The target is a DUF4375 domain-containing protein from a Gemmatimonadaceae bacterium: MPNLRILFAKATDPSARDVLTCIREDGTRTWSKLHAAFPIHDITHFAVESELRAANGFFGLLAQGWDITDFGLPDKRALMPLEALWVEHVVGVIWREYVTSESGSYDAFSATLDSTISSFRENLDRNTRRQGPRASYSEADKEVLNRRVSDEQRSSIMARIGELAAAWVQTPRGQILELAFSA

The starting design is a 65-residue minibinder: MSIRDRMDPEEREVFDSLMSGEDRPDSSLSFFLYIFFNPDDFGVSKDDMAEDFLAFIRIYLRFSR

Modelled complex:
């Protein structure tokens, strides 16, 4: 039994929005309309979170009972695990790899991720010195920022994104692409 | 120079659509946009988020064509 069933429903009517539905082990669900075009952001999150076994990324939190709309709520921001933000940084660096004509170098990917995480860590330390309602991260929480993404993991993520993008293109209107998420 | 100024017309159309707010609710992309608009609240670099956004739009168009 997966922690979360992820259903991408392709609208029968081309003028209607496609729908993402996530169904938890207990049968409860959360859902949203997708942007009018391709769901590449969600596909990337799935590939990254699945391959890296990130239990507290976007889909991980949905599996734990978060609703999709919770991510925009200030009260939920205070509860945001640092791993969710780490996943966002990994997703971003993966995207930059796809757009560069010379992408495919693990050294370039690794250097970019290291630089991005270093900036993130500095900003978190700076924000800790400020007063205000923000998520508070312990030194134990910050261990997630020491995680590495190996060349093998990077390659698997990139391959998975391509496979899922192709599967979505091949999904007929009125049908569903279903993914199983477990971290 | 804004990231919008670095875009061609097709990229700008996608960017403007995302910025309009007409795409409520939007799965993980809503989370990304919330961070993009509030980077200090999350400790995230604004410059890094801008590069990520530009890269996202280019990938989105690559797979949408």
């Amino acid at each position: 039994m997966p922690n979360l069933r992820i259903l991408f429903a392709k609208a029968t009517d081309p003028s209607a929005r496609d729908v993402l539905t996530c169904i938890r082990e207990d049968g409860t669900r959360t859902w949203s309309k997708l942007h009018a075009a391709f769901p590449i952001h969600d596909i990337t999150h799935f590939a990254v979170e699945s391959e890296l076994r990130a239990a507290n990324g976007f889909f991980g939190l949905l599996a734990q009972g978060w609703d999709i709309t919770d991510f925009g709520l200030p009260d939920k921001r205070a509860l945001m695990p640092l791993e969710a933000l780490w996943v966002e940084h990994v997703v971003g660096v993966i995207w930059r790899e796809y757009v560069t004509s010379e992408s495919g170098s693990y050294d370039a990917f690794s250097a970019t991720l290291d630089s991005t995480i270093s900036s993130f860590r500095e900003n978190l330390d700076r924000n800790t010195r400020r007063q205000g309602p923000r998520a508070s991260y312990s030194e134990a929480d910050k261990e997630v920022l020491n995680r590495r993404v190996s060349d093998e993991q990077r390659s698997s993520i990139m391959a998975r994104i391509g496979e899922l993008a192709a599967a979505w293109v091949q999904t007929p209107r009125g049908q569903i692409l279903e993914l199983a998420f477990s971290a | 120079m804004s990231i919008r100024d670095r875009m061609d017309p097709e990229e700008r159309e996608v960017f403007d659509s995302l910025m309009s707010g007409e795409d409520r609710p939007d799965s993980s992309l809503s989370f990304f946009l919330y961070i993009f608009f509030n980077p200090d609240d999350f400790g995230v670099s604004k410059d890094d988020m801008a590069e990520d956004f530009l890269a996202f739009i280019r990938i989105y168009l690559r797979f949408s064509r």

The site is mostly helical. The target offers nonpolar side chains such as Phe38, Ile40, Leu85 and Trp95, polar ones such as His41, Asp42 and Arg96, and a strand running from Trp31 to Lys33. All structures and outcomes here are computed rather than measured, with each change judged by its predicted interface. Each trial alters the template, meaning the best binder so far.

## Trial 1: Phe56→His

Phe56, in the binder's third helix, rests against target Ile40, His41 and Trp95. With histidine here, does the binder become less sticky?

Prediction: Yes, it is expected to be less sticky, so Phe56 stays. Histidine still meets target Trp95 and hydrogen-bonds to His41, but loses Ile40. The new bond apparently cannot repay the loss of nonpolar contact.

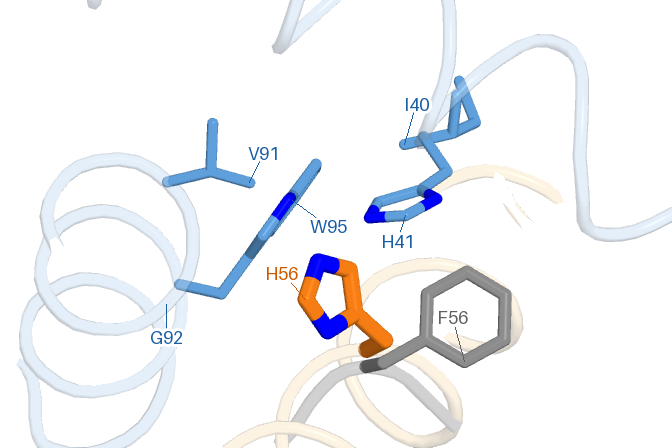
Phe56→His, with the old side chain gray, the new one orange and target residues, including Ile40, His41 and Trp95, blue. The close-ups each come from a single predicted structure, whose polar contacts are dashed; the text counts only contacts that most of the models share.

## Trial 2: Tyr34→Ser

Tyr34, in the binder's second helix, touches target Gly72 and hydrogen-bonds to Arg77. Does serine cost us anything in binding?

Prediction: Yes, modelled binding is lost, and we keep tyrosine. Serine bonds to the backbone of target Phe71 but gives up both former partners, probably because it lacks the ring's reach and surface.

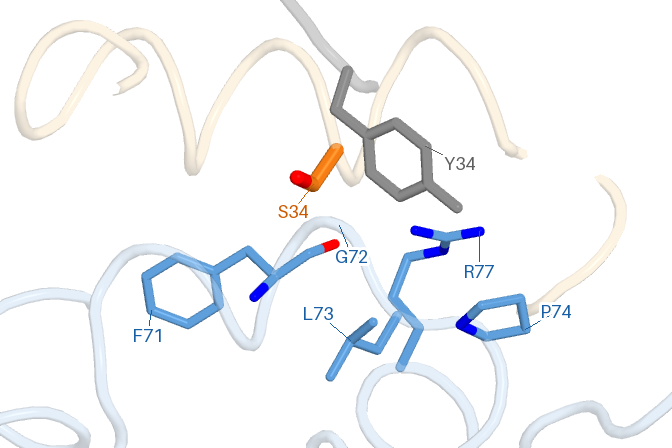
Tyr34→Ser beside target Phe71, Gly72 and Arg77.

## Trial 3: Pro25→Ser

Pro25, in the loop before the binder's second helix, only grazes target Ser32, Lys33 and Thr69. Would serine compromise the hold?

Prediction: Unlikely; the computed hold stays about the same, and the template stands. Serine settles against target Leu34 and His35 while binder Asp26 lets go of His35, so gain and loss may cancel.

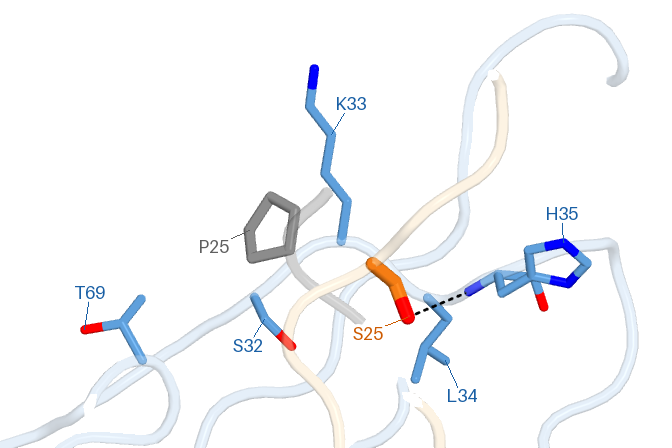
Pro25→Ser beside target Lys33, Leu34 and His35.

## Trial 4: Arg58→Glu

Arg58, in the binder's third helix, just brushes target Val99. With its charge reversed, does the binder become less sticky?

Prediction: Yes, far less sticky in the model, so arginine stays. Glutamate finds no stable partner, and hydrogen bonds to target His35 and Asn127 vanish elsewhere. The local contacts do not explain so large an effect.

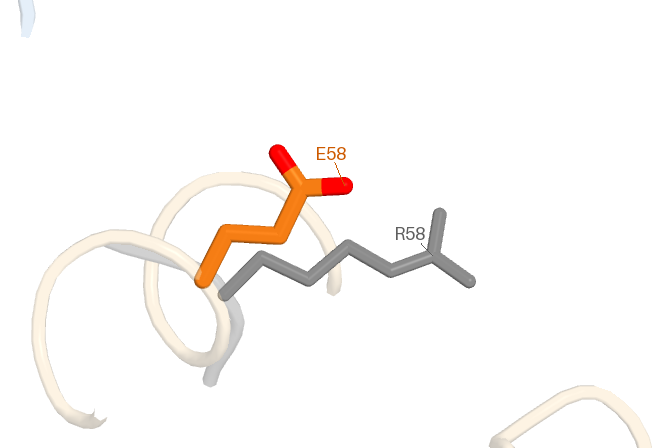
Arg58→Glu, with the old binder laid onto the new pose and no target residue near enough to draw.

## Trial 5: Ala55→Gln

Ala55, in the same binder helix, sits against target Trp95 and Arg96. Does glutamine cost us any binding?

Prediction: Yes, a large loss is expected, and we keep alanine. Glutamine hydrogen-bonds to target Arg96 but leaves Trp95, and the binder shifts its pose. There is probably too little room here for a long side chain.

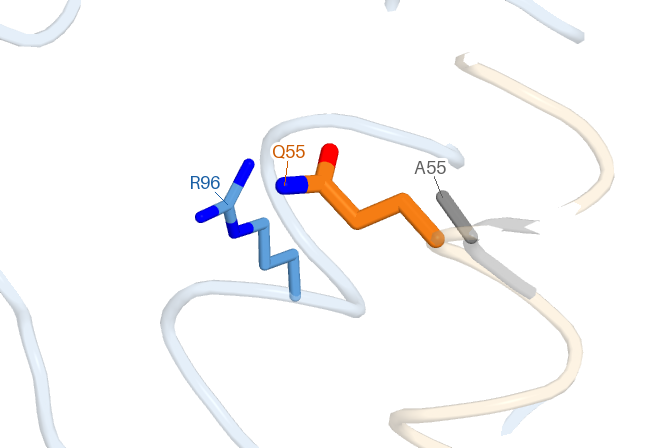
Ala55→Gln beside target Arg96, with the old binder laid onto the new pose.

## Trial 6: Val44→Phe

Val44, in the loop before the binder's third helix, contacts target His89 and Phe120. Would phenylalanine compromise the hold?

Prediction: Unlikely; the modelled hold tightens, and this becomes the template. The ring lies against target Leu85, Glu88 and His89, and binder Phe31 also reaches Leu85. It seems to fill space that valine leaves open, outweighing hydrogen bonds lost elsewhere.

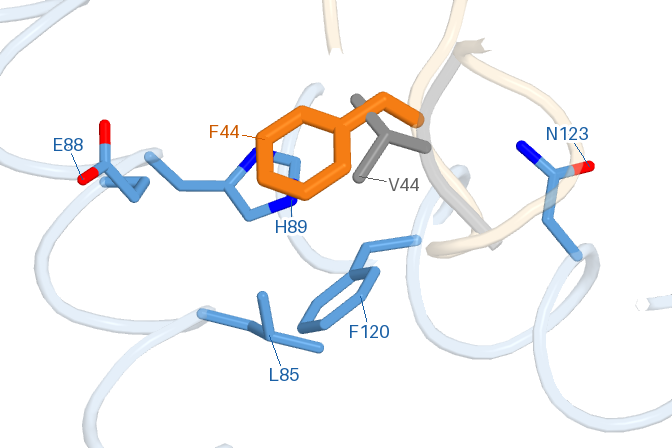
Val44→Phe among target Leu85, Glu88, His89 and Phe120.

## Trial 7: Ser17→Arg

Ser17, in the binder's first helix, hydrogen-bonds to target His35. Is the arginine variant less sticky?

Prediction: No, it is computed to be about equally sticky, and the template keeps serine. Arginine makes no lasting target contact, but binder Ser27 and Ser28 gain bonds to target Asp42, which may compensate.

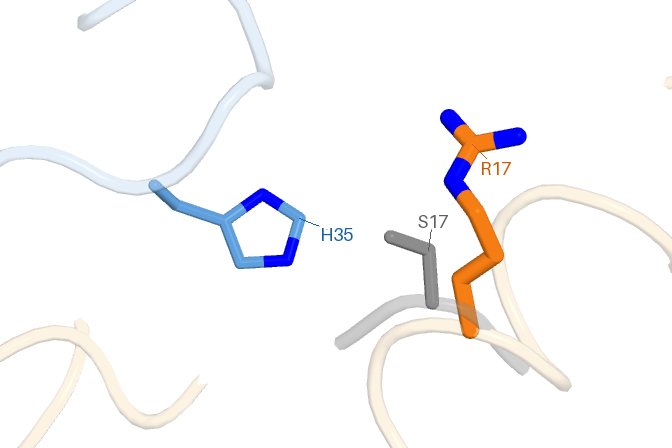
Ser17→Arg near target His35.

## Trial 8: Asp23→Glu

The binder's loop residue Asp23 scarcely reaches target Arg17. Does lengthening it to glutamate cost us anything?

Prediction: No cost; predicted binding holds about level, and the change is not adopted. The extra carbon allows a salt bridge with target Arg17, but binder Ser17 and Phe56 lose contacts. A plausible new charge pair need not improve the whole interface.

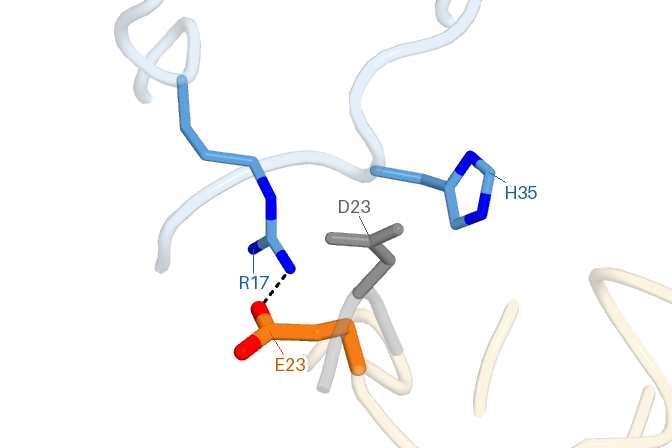
Asp23→Glu with target Arg17 and His35.

## Trial 9: Phe56→His and Ile59→His

In the binder's third helix, Phe56 touches target Ala37, Ile40, His41 and Trp95, while binder Ile59 touches target Ile40, Trp95, Tyr98 and Val99. Would two histidines compromise the hold?

Prediction: Yes, the expected hold is far weaker, and both changes are dropped. Binder His56 hydrogen-bonds to target His41 and Trp95, yet neither histidine reaches Ile40, and position 59 loses target Tyr98. This patch seems to prefer nonpolar partners, though we cannot divide the blame between the changes.

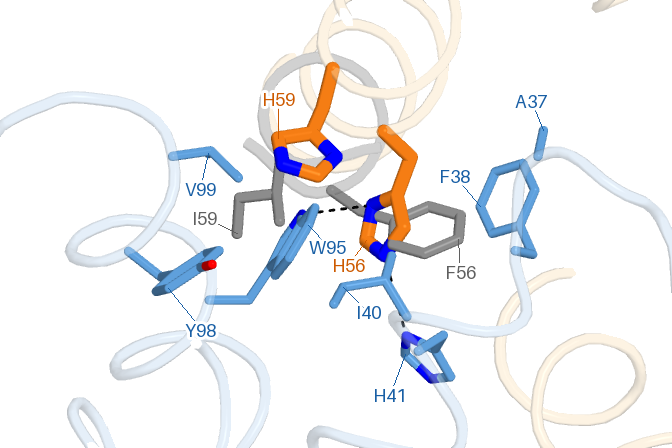
Phe56→His and Ile59→His against target Ile40, His41, Trp95 and Tyr98.

## Trial 10: Tyr60→Trp

Tyr60, also in the binder's third helix, lies on target Ala36 and Ala37. With tryptophan, does the binder become less sticky?

Prediction: No, it is about as sticky in the model, and tyrosine remains. The larger ring covers target His35, Ala37 and Phe38, while binder Phe56 and Ile59 give up some contact. The extra bulk appears merely to redistribute the packing.

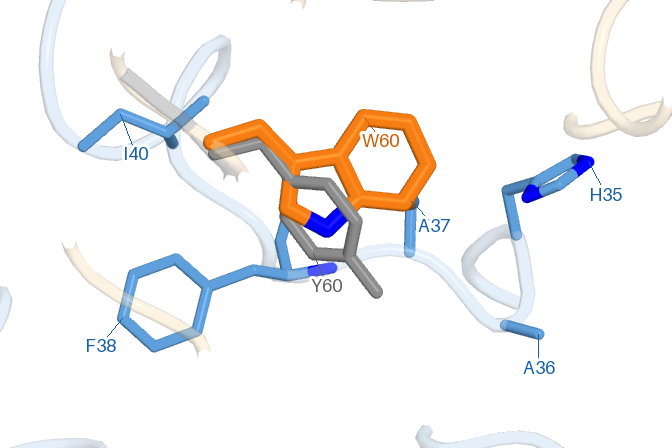
Tyr60→Trp beside target His35, Ala36, Ala37 and Phe38.

## Trial 11: Pro25→Val and Asp26→Glu

In the binder's loop, Pro25 now has no settled partner, and Asp26 only skims target Ser32, Lys33, Ile68 and Thr69. Does changing both cost us binding?

Prediction: No, the pair gains predicted binding and enters the template. Binder Glu26 rests on target Thr69, and the valine lightly touches Thr69 and Gly72. Longer reach or a backbone freed from proline could help, but this trial cannot separate them.

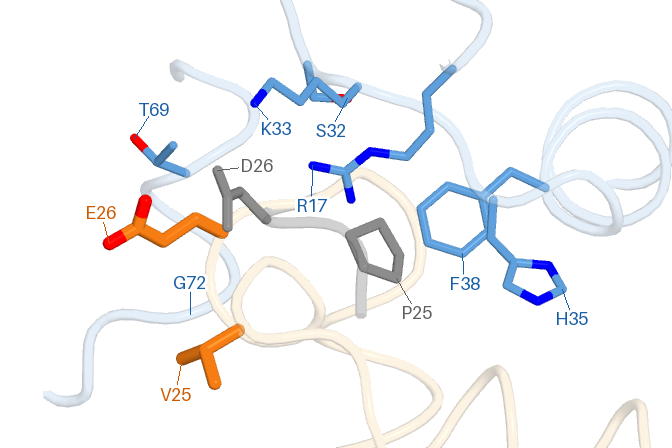
Pro25→Val and Asp26→Glu near target Ser32, Lys33, Thr69 and Gly72.

## Trial 12: Leu18→Arg

Leu18, in the binder's first helix, nestles against target His35 and Phe38. Would arginine compromise the hold?

Prediction: Yes, the computed hold weakens greatly, so leucine stays. Arginine merely grazes target Ala37, and neighbouring binder Ser17 loses target His35. A long, charged side chain is probably a poor cover for these rings.

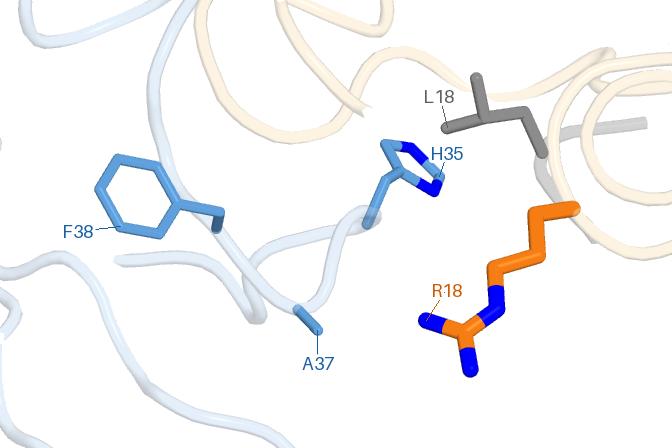
Leu18→Arg near target His35, Ala37 and Phe38.

## Trial 13: Leu29→Phe

Leu29, early in the binder's second helix, contacts target Phe38 and His41. Does phenylalanine make the binder less sticky?

Prediction: No, it is expected to be stickier, and we carry it forward. Phenylalanine keeps both partners and adds a hydrogen bond from its backbone to target His41. Nearby, binder Arg24 meets target Trp31 and pairs backbones with Lys33, while binder Glu22 takes over the salt bridge to target Arg17. The ring may help seat this loop along the target's strand.

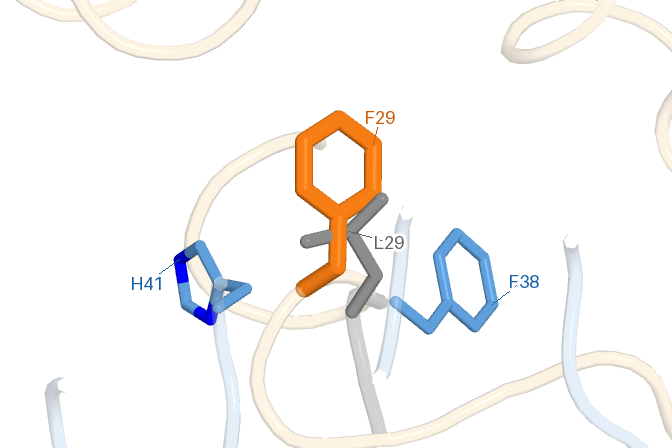
Leu29→Phe against target Phe38 and His41.

## Trial 14: Val25→Pro

The binder's Val25 now lies against target Lys33, Leu34, His35 and Phe38. Does returning to proline cost us anything?

Prediction: Yes, modelled binding falls, and valine stays. Proline has no firm contact, and binder Arg24 and Glu26 lose their backbone bonds to target Lys33. Its ring probably prevents the loop shape needed for pairing. This isolates a benefit of valine over proline in the present template.

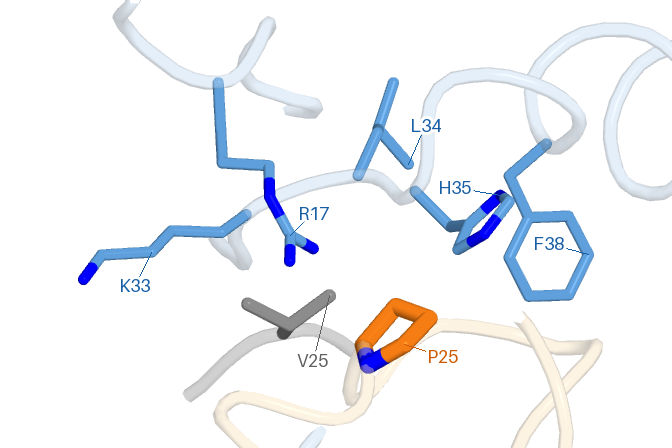
Val25→Pro beside target Lys33, Leu34, His35 and Phe38.

## Trial 15: Ile59→Tyr

The binder's Ile59 now touches target Trp95, Tyr98 and Val99. Would tyrosine compromise the hold?

Prediction: Yes, the predicted hold loosens, and we keep isoleucine. Tyrosine trades target Val99 for Ile40, while binder Phe63 loses target Tyr98 and Gly162. The bigger side chain may crowd its neighbour one helical turn away.

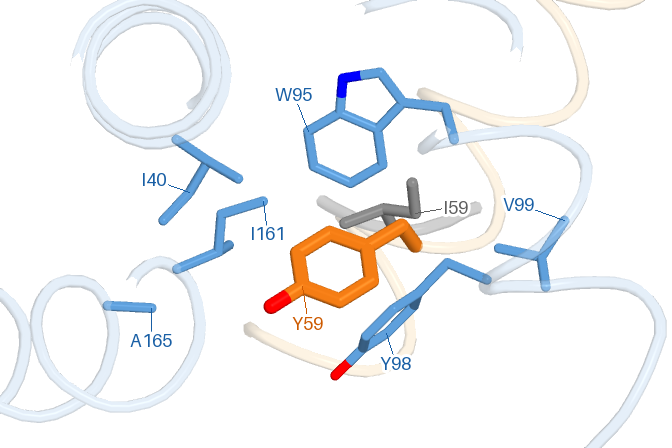
Ile59→Tyr among target Ile40, Trp95, Tyr98 and Val99.

## Trial 16: Ser27→Lys

Ser27, just before the binder's second helix, touches target Phe38 and hydrogen-bonds to Asp42. With lysine, is the binder less sticky?

Prediction: Yes, less sticky in the model, so serine remains. Lysine keeps target Phe38 but makes no bond to Asp42 despite the opposite charge, and binder Arg24 loses its strand contacts. Fit seems to matter more than charge here.

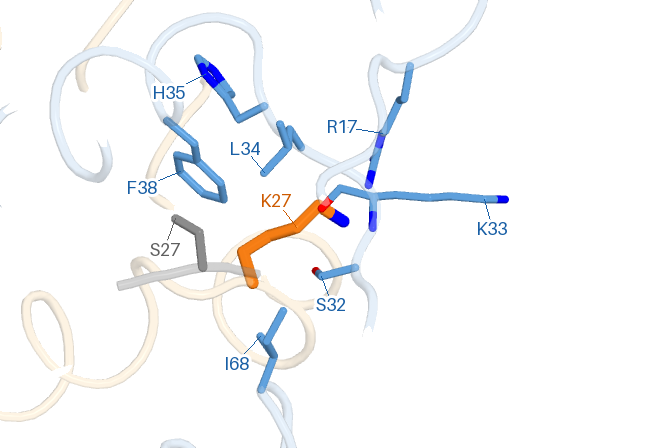
Ser27→Lys near target Ser32, Lys33, His35 and Phe38.

## Trial 17: Asp41→Thr

Asp41, in the loop after the binder's second helix, has no regular target partner in this template. Does threonine cost us binding?

Prediction: No cost; computed binding is about the same, and the template is unchanged. Threonine only brushes target Asn127, suggesting that neither side chain contributes much.

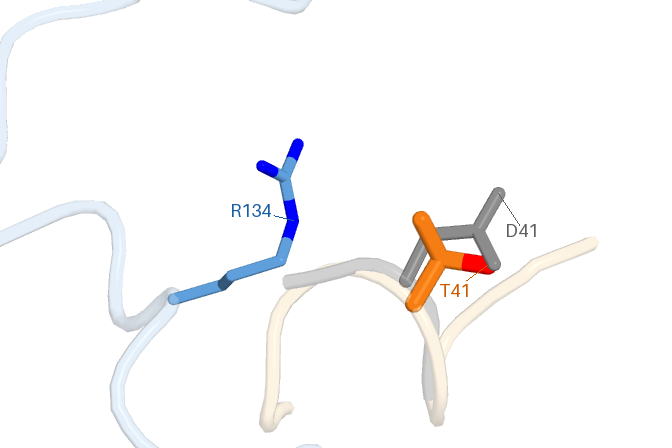
Asp41→Thr near target Arg134.

## What this target wants

The best design comes from trial 13 and carries Pro25→Val, Asp26→Glu, Leu29→Phe and Val44→Phe: MSIRDRMDPEEREVFDSLMSGEDRVESSFSFFLYIFFNPDDFGFSKDDMAEDFLAFIRIYLRFSR

It is predicted to bind far better than the start, and its interface is modelled with confidence.

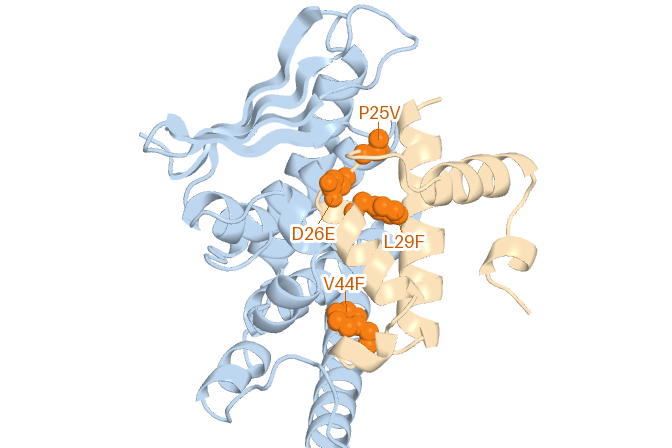
The final complex, with the target pale blue, the binder pale orange and the changed side chains as orange spheres.

The predictions favor nonpolar side chains matched to the available space. On the binder, that means phenylalanine at 29 against target Phe38 and His41, at 44 against target Leu85 and His89, and at 56 against target Ile40 and Trp95. It also means leucine at 18, a small alanine at 55 and isoleucine at 59.

They also favor a binder loop that pairs backbones with target Lys33, with valine at 25 and a small hydrogen-bonding serine at 27 facing target Asp42. Binder Tyr34 and Arg58 are worth keeping, the latter for unclear reasons. Binder Ser28 bonds to target His41 and Asp42, and binder Asp48 and Asp52 form salt bridges with target Arg96, though no trial tests them.

The predictions argue against polar replacements in the nonpolar patches, extra bulk at binder positions 27, 55 and 59, and proline at 25. They favor a new hydrogen bond or salt bridge less than its appearance suggests when existing packing is lost in exchange.